# Tuning a minibinder against an AsnC family regulator

The target was an AsnC family transcriptional regulator from Rhodovulum marinum.

Target sequence: MTRPAADDVRFRVLQELSADPNISQRELSDRLGVSLGRMNYCLRALIEKGLLKTESFRASDNKLRYAYLLTPRGLSERSRLAHGFLMRKMAEYEALKAEIATLQRDFPPPEPGAAPREEGPGNRRESDE

Starting binder sequence: DESEDEYVARTFAEQKAELARQLERYRNGEISREFAIQPVKVQIIYLEALEDEPSFTEEMKSQLEESRELLKELQA

Structure prediction before any mutation:
């Protein structure tokens, strides 16, 4: 059974490669916060599933480089994961809205000016960063 | 195992059906216009990426055209 977090990593890998097929595995692993070894495994699994293909080319420094290109199946999987990710995030947002409404009913806010969060929120930002 | 064409066709059909469900929710007031716009944009990006592939069908082309028109209506 695949958890949403695992699908989120796979989605983010396909998303990054769609934007920059020549990104290094090291940079990709750094961006996604996973080990280089786990990134290598993920990329090999995507290739085995037919979602990616590799192409090699010789860069301007005369070194051999690789690109990870999404196949038509990979483009479809990226879109399927994007829809699932979006639906899950929309559901989380609605659940959060309902929770806040419940709290406001049980503990009606005073006039505006109370800050419910610690640091981070300056204006419209909801996250700490 | 599914062929690439079968996988793409099945995924397209599933996403088309899901988009229709989200638009019905929008018409019923269950989701906002801002939220309804997002799956339409995802569909457009997906279909535009496939436009030049041999697996791109007339049904996909029709859906792309409809989605573009719908996006214009939602953003107006």
């Amino acid at each position: 059974m695949t958890r949403p977090a695992a699908d989120d990593v796979r989605f983010r890998v396909l998303q990054e490669l769609s934007a920059d097929p020549n990104i290094s595995q090291r940079e990709l692993s750094d961006r996604l916060g996973v080990s280089l070894g786990r990134m290598n495994y993920c990329l090999r699994a995507l290739i085995e599933k037919g979602l990616l293909k590799t192409e090699s080319f010789r860069a301007s420094d005369n070194k051999l480089r690789y690109a990870y290109l999404l196949t038509p199946r990979g483009l479809s999987e990226r879109s399927r994961l994007a829809h699932g990710f979006l639906m899950r995030k929309m559901a989380e947002y609605e659940a959060l809205k309902a929770e806040i409404a419940t709290l406001q009913r049980d503990f009606p806010p005073p006039e505006p000016g109370a800050a419910p969060r610690e640091e981070g929120p300056g204006n419209r930002r909801e996250s700490d960063e | 195992d599914e062929s690439e064409d079968e996988y793409v066709a099945r995924t397209f059909a599933e996403q088309k059906a899901e988009l229709a469900r989200q638009l019905e929710r929008y018409r019923n007031g269950e989701i906002s216009r801002e939220f309804a716009i997002q799956p339409v944009k995802v569909q457009i990006i997906y279909l535009e990426a496939l436009e030049d592939e041999p697996s791109f069908t007339e049904e996909m082309k029709s859906q792309l055209e409809e989605s573009r028109e719908l996006l214009k209506e939602l953003q107006a």

All structures here were computed rather than measured, so every effect on binding is a prediction.

## The helices facing target Arg73 to Tyr93

Summary for binder mutations p.Gln15His, p.Gln38Gly and p.Ser55Thr: a large predicted setback from the start. Gln15 on helix 1 had hydrogen-bonded to target Ser79 and His83, Gln38 on helix 2 had rested against target Leu86, and loop residue Ser55 had grazed target Pro72. The variant could not be placed reliably on the target. Glycine may have loosened helix 2, but its effect was not isolated.

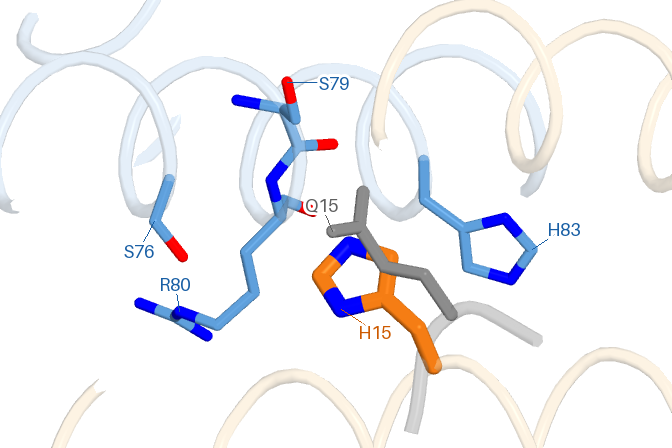
Binder p.Gln15His, with the old side chain gray, the new one orange, and target Ser76, Ser79, Arg80 and His83 blue. Here and below, any dashes link polar atoms that lie close in one sampled model; a bond that most other predictions lack is treated as absent in the text.

Evaluated next were p.Gln15Leu and p.Ile45Asp. This binder was predicted to bind more strongly than the start, and it became the working design. Leu15 lay against target Ser79 and His83 without glutamine's hydrogen bonds. On helix 2, Ile45 had only brushed target Arg78, whereas Asp45 formed a salt bridge with it. The charge pairing, the greasier packing or both could have helped.

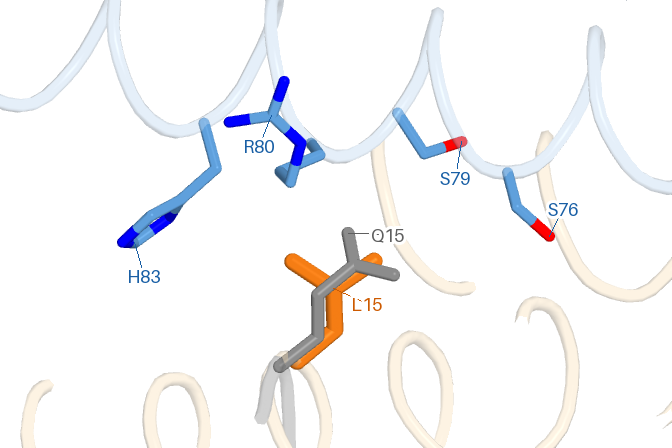
Binder p.Gln15Leu beside target Ser76, Ser79, Arg80 and His83.

The variant with p.Tyr7His, p.Phe35Leu and p.Leu50Trp was a far worse predicted binder than the working design. Tyr7 on helix 1 had contacted target Arg73 and Ser76 and hydrogen-bonded to target Glu77. Along helix 2, Phe35 had covered target Met90 and Tyr93, and Leu50 target Pro72 and Leu75. Tryptophan may have been too bulky, though no dependable complex emerged to show it.

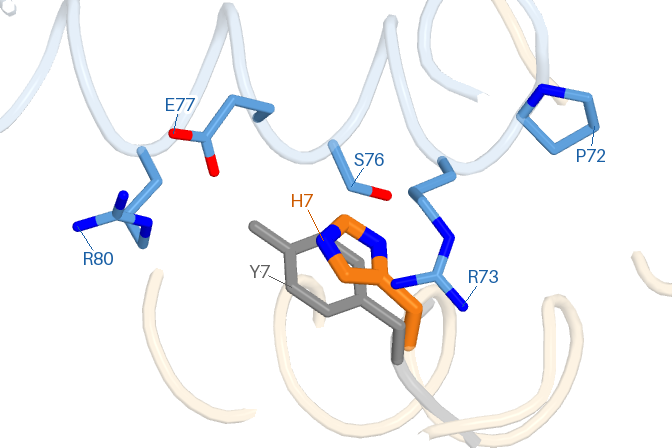
Binder p.Tyr7His, overlaid on the earlier pose, near target Arg73, Ser76 and Glu77.

Honestly, the p.Glu4Tyr and p.Tyr7Phe mutant looked like a big step backward in the predictions. Glu4 on helix 1 had sat against target Pro72 and Arg73. The pair removed a negative charge near that arginine, along with the hydroxyl of binder Tyr7. With the binding orientation left uncertain, neither loss could be singled out.

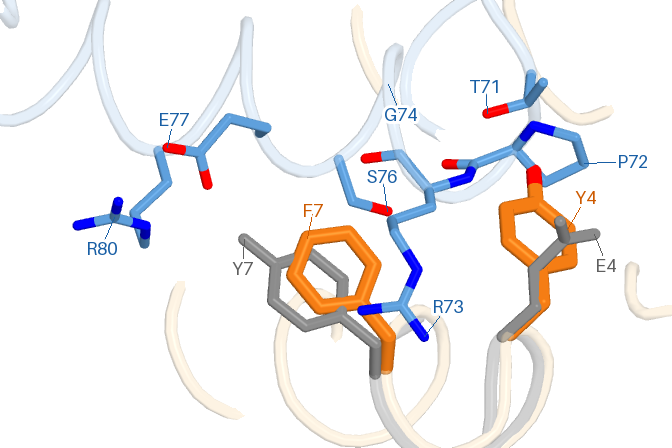
Binder p.Glu4Tyr and p.Tyr7Phe, overlaid on the earlier pose, near target Pro72, Arg73 and Glu77.

If the binder took on p.Tyr7Ser, p.Glu18His and p.Ala49Ser, its complex was expected to form far less readily. Besides the Tyr7 ring, it gave up Glu18, a helix 1 hydrogen-bond partner of target His83, and Ala49, which had nestled against target Leu75. A polar serine plausibly suited that leucine poorly, but the new contacts were unresolved.

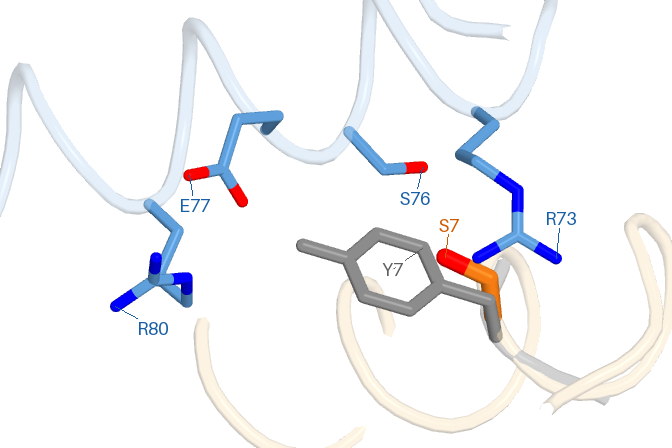
Binder p.Tyr7Ser, overlaid on the earlier pose, near target Arg73, Ser76 and Glu77.

## Helix 2 and its neighbours along target Leu75 to Met90

What p.Phe35Met, p.Gln38Pro and p.Pro39Phe produced was tighter predicted binding, and all three entered the working design. Met35 kept the contacts with target Met90 and Tyr93, and Pro38 the one with target Leu86. Where Pro39 had hardly reached that leucine, Phe39 spread across target His83, Leu86, Met87 and Met90. Covering this largely hydrophobic patch was the likeliest benefit, although shifting the proline could also have reshaped helix 2.

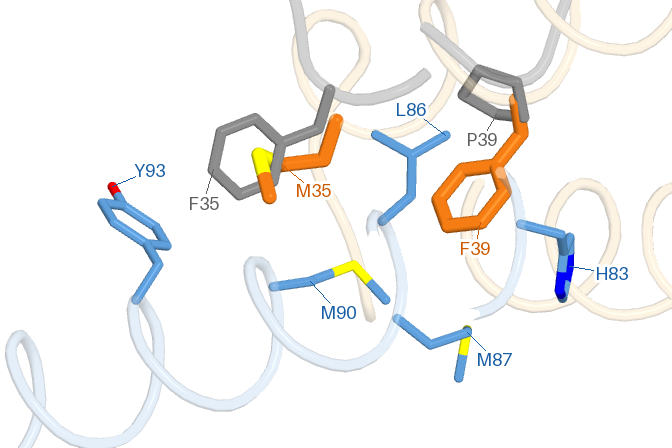
Binder p.Pro39Phe and p.Phe35Met with target His83, Leu86, Met87, Met90 and Tyr93.

Summary for p.Leu15Asp with p.Tyr46Trp: a severe computed setback, with no trustworthy placement on the target. Tyr46 on helix 2 had lain across target Leu75, Ser76 and Ser79, hydrogen-bonding to Ser76. Tryptophan was larger and lacked the hydroxyl, while aspartate put a charge where Leu15 had met target Ser79 and His83. Either might have disrupted the fit.

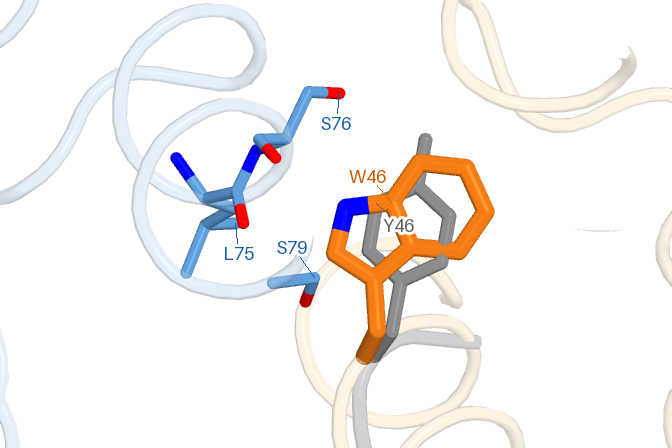
Binder p.Tyr46Trp, overlaid on the earlier pose, near target Leu75, Ser76 and Ser79.

When p.Glu2Arg, p.Arg25Met and p.Phe39His were evaluated, modelled binding was much weaker than in the working design. Loop residue Glu2 had made a backbone hydrogen bond with target Arg73, and Arg25 on helix 1 had skimmed target Met87 and Met90. No clear complex formed in the model. Arg2 might have repelled the target arginine, and His39 offered the hydrophobic patch a smaller, more polar ring.

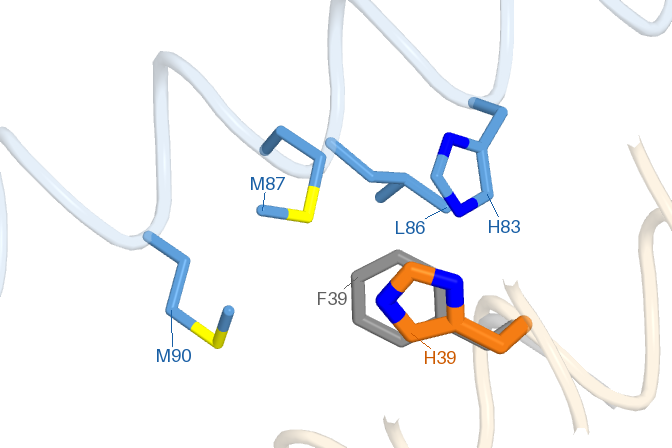
Binder p.Phe39His, overlaid on the earlier pose, near target His83, Leu86, Met87 and Met90.

Against this target, the p.Leu15Phe and p.Phe39Tyr variant was predicted to be a much worse binder than the working design. Phe15 retained target Ser79 and His83 and added Arg80, while Tyr39 kept the same partners as phenylalanine. The contacts alone did not explain the drop. Crowding at binder position 15 or a buried hydroxyl at 39 were both possible.

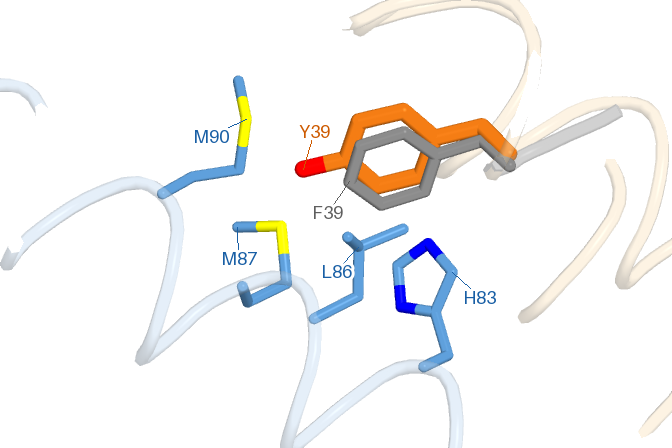
Binder p.Phe39Tyr beside target His83, Leu86, Met87 and Met90.

Frankly, the p.Gln22Lys and p.Leu50Phe mutant looked like a step backward in predicted binding. Gln22 on helix 1 had lightly touched target His83, Met87 and Met90, and Lys22 settled against Met90. Phe50 met target Pro72 and Leu75 as leucine had, and binder Arg25 gained a salt bridge to target Glu94. These contacts offered no obvious reason for the loss.

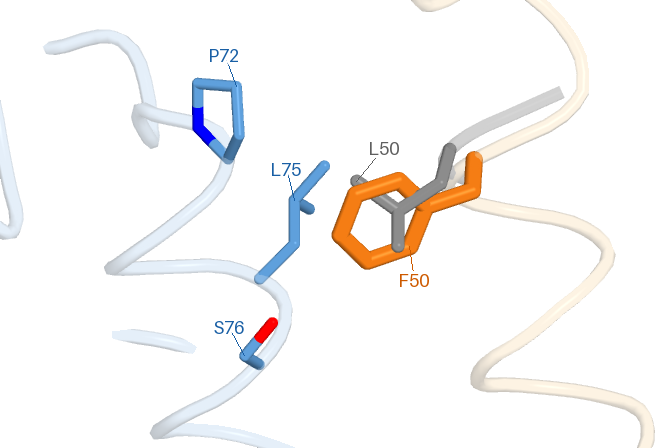
Binder p.Leu50Phe beside target Pro72, Leu75 and Ser76.

With p.Glu2Leu and p.Tyr46Ile, the complex was expected to form less readily. Leu2 preserved the backbone hydrogen bond with target Arg73. Ile46 still reached target Leu75, Ser76 and Ser79, but could not hydrogen-bond to Ser76. That suggested a role for the tyrosine hydroxyl, though the charge lost at binder position 2 might also have mattered.

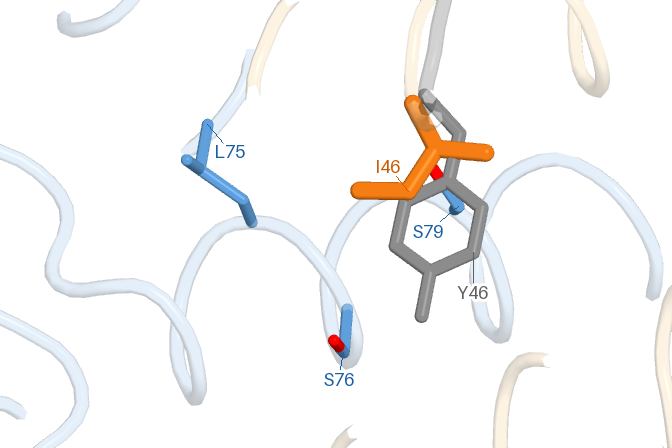
Binder p.Tyr46Ile beside target Leu75, Ser76 and Ser79.

What p.Thr11Glu and p.Phe39Tyr produced was far weaker computed binding, without a credible bound arrangement. Thr11 on helix 1 had fitted against target Ser76, where a long, charged glutamate may have lacked room. Binder Tyr39 had now appeared in two large losses, hinting that the hydrophobic patch disfavored its hydroxyl, though both variants carried a second mutation.

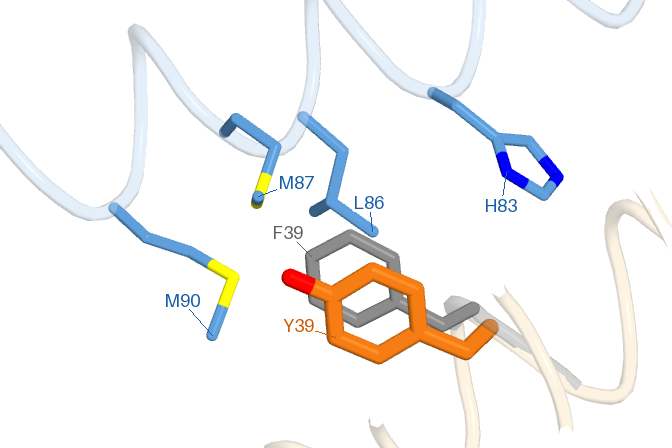
Binder p.Phe39Tyr with target His83, Leu86, Met87 and Met90.

## The binder's N-terminal end at target Pro72 and Arg73

Summary for p.Ser3Gln with p.Tyr7Glu: a roughly neutral change in the prediction, and neither was kept. Binder loop position 3 only grazed target Arg73 before and after. Glu7 gave up tyrosine's contacts with target Ser76 and Glu77 but formed a salt bridge to Arg73, perhaps in compensation. Binder Glu4 gained packing and a hydrogen bond to that arginine's backbone, while binder Glu2 lost its bond there and binder Ile31 left target Met90.

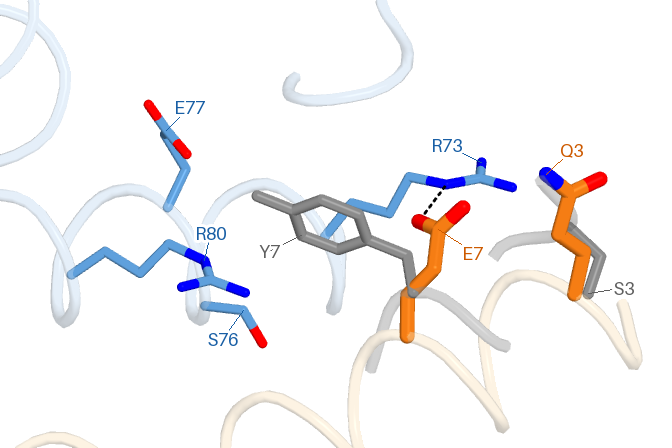
Binder p.Tyr7Glu and p.Ser3Gln near target Arg73, Ser76, Glu77 and Arg80.

Evaluated together, p.Glu2Pro and p.Val8Ile gave weaker predicted binding than the working design. Pro2 lost the backbone bond with target Arg73 and found no lasting contact. Val8 on helix 1 had leaned on target Pro72, yet the larger Ile8 only skimmed Pro72 and Ser76. Binder Tyr46 also lost its packing against target Leu75 and its hydrogen bond to target Ser76, suggesting a shift that reached helix 2.

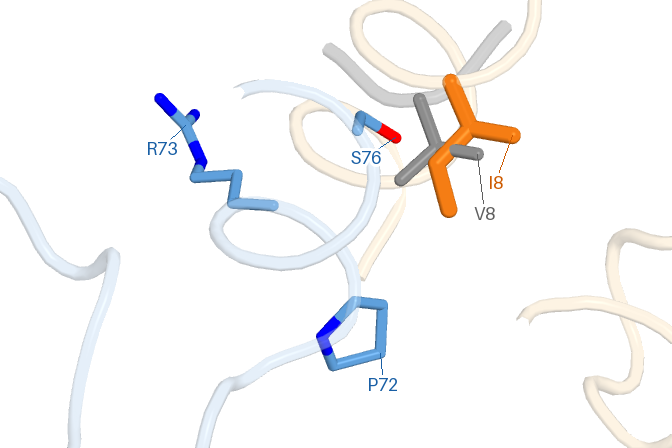
Binder p.Val8Ile beside target Pro72, Arg73 and Ser76.

The p.Tyr7Val and p.Val42Ile variant was a better predicted binder than the working design and replaced it. Of tyrosine's partners, Val7 kept only target Arg73. Ile42 on helix 2 sat against target Ala82, as valine had, while binder Leu15 lost contact with target Ser79 and His83. The contacts did not account for the gain, though isoleucine may have filled the space beside the small alanine more snugly.

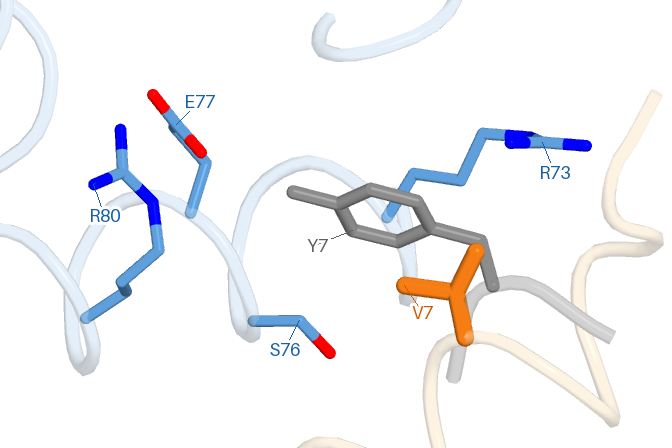
Binder p.Tyr7Val near target Arg73, Ser76, Glu77 and Arg80.

Honestly, the p.Glu4Phe and p.Ile42Val mutant looked like a long step backward in the modelling, which found no convincing complex. Binder Glu4 had been resting on target Pro72, and Ile42 on target Ala82. Valine at 42 had been compatible with earlier designs, so suspicion fell more on position 4, where an aromatic ring again replaced the acid.

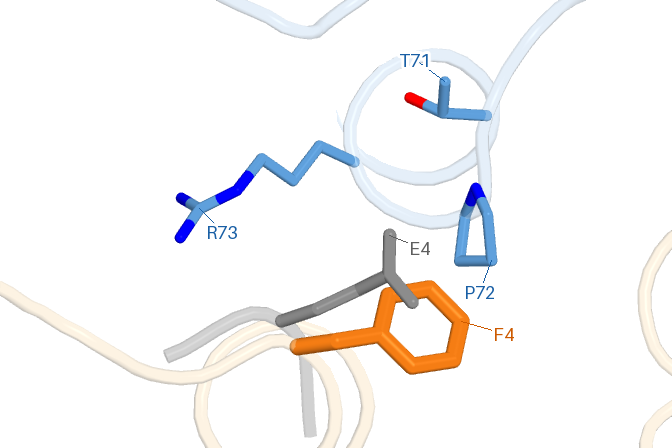
Binder p.Glu4Phe, overlaid on the earlier pose, near target Thr71, Pro72 and Arg73.

If the binder underwent p.Ser3Leu and p.Val7Leu, its complex was predicted to form much less readily. Leu3 lost serine's faint contact with target Arg73, while Leu7 touched that arginine as valine had. Binder Glu2 lost its backbone bond there, and binder Thr11 gained a hydrogen bond to target Arg80. The Glu2 bond had also vanished in the neutral variant, so its loss alone seemed insufficient to explain the drop.

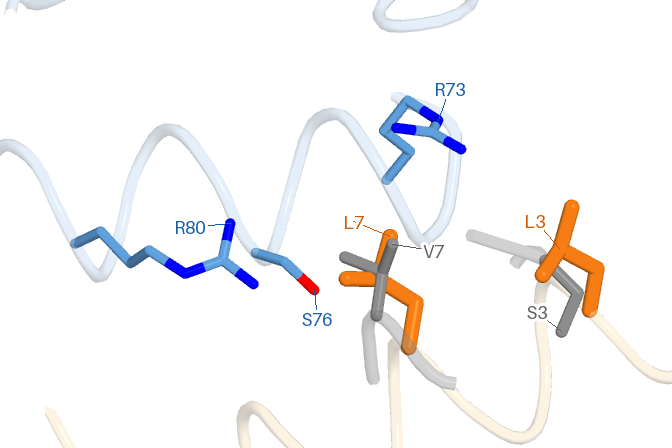
Binder p.Val7Leu and p.Ser3Leu near target Arg73, Ser76 and Arg80.

## The whole interface

The best design carried p.Tyr7Val, p.Gln15Leu, p.Phe35Met, p.Gln38Pro, p.Pro39Phe, p.Val42Ile and p.Ile45Asp. It was predicted to bind far better than the start, with a confidently modelled interface.

Final binder sequence: DESEDEVVARTFAELKAELARQLERYRNGEISREMAIPFVKIQIDYLEALEDEPSFTEEMKSQLEESRELLKELQA

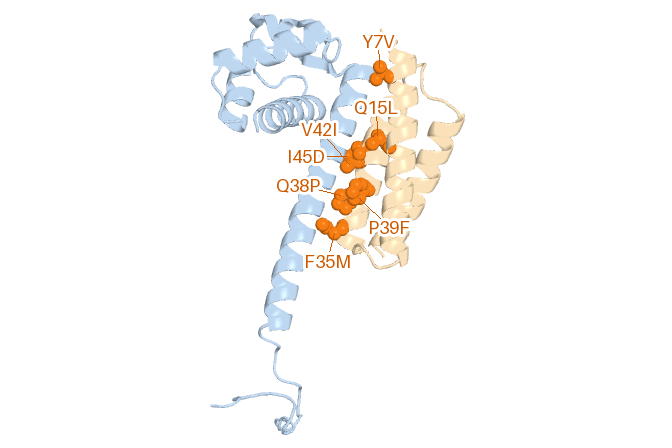
The final complex, with the target pale blue, the binder pale orange and side chains differing from the start as orange spheres.

The predictions favored a mostly hydrophobic face on binder helix 2: Met35 against target Met90 and Tyr93, Pro38 and Phe39 on the patch around target Leu86, Ile42 on target Ala82, and Ala49 and Leu50 by target Leu75. Binder Tyr46 supplied both packing and a hydrogen bond to target Ser76. Toward the binder's N-terminus, they favored acidic Glu2 and Glu4 with compact Val7, Val8 and Thr11, facing target Pro72, Arg73 and Ser76. Binder Leu15 and Asp45 helped as a pair, although neither was among the final design's main contacts.

The predictions argued against aromatics at binder position 4, larger side chains at 8, 11 and 50, polar rings at 39, and replacing Tyr46. Since every variant combined mutations, each of these preferences remained an inference.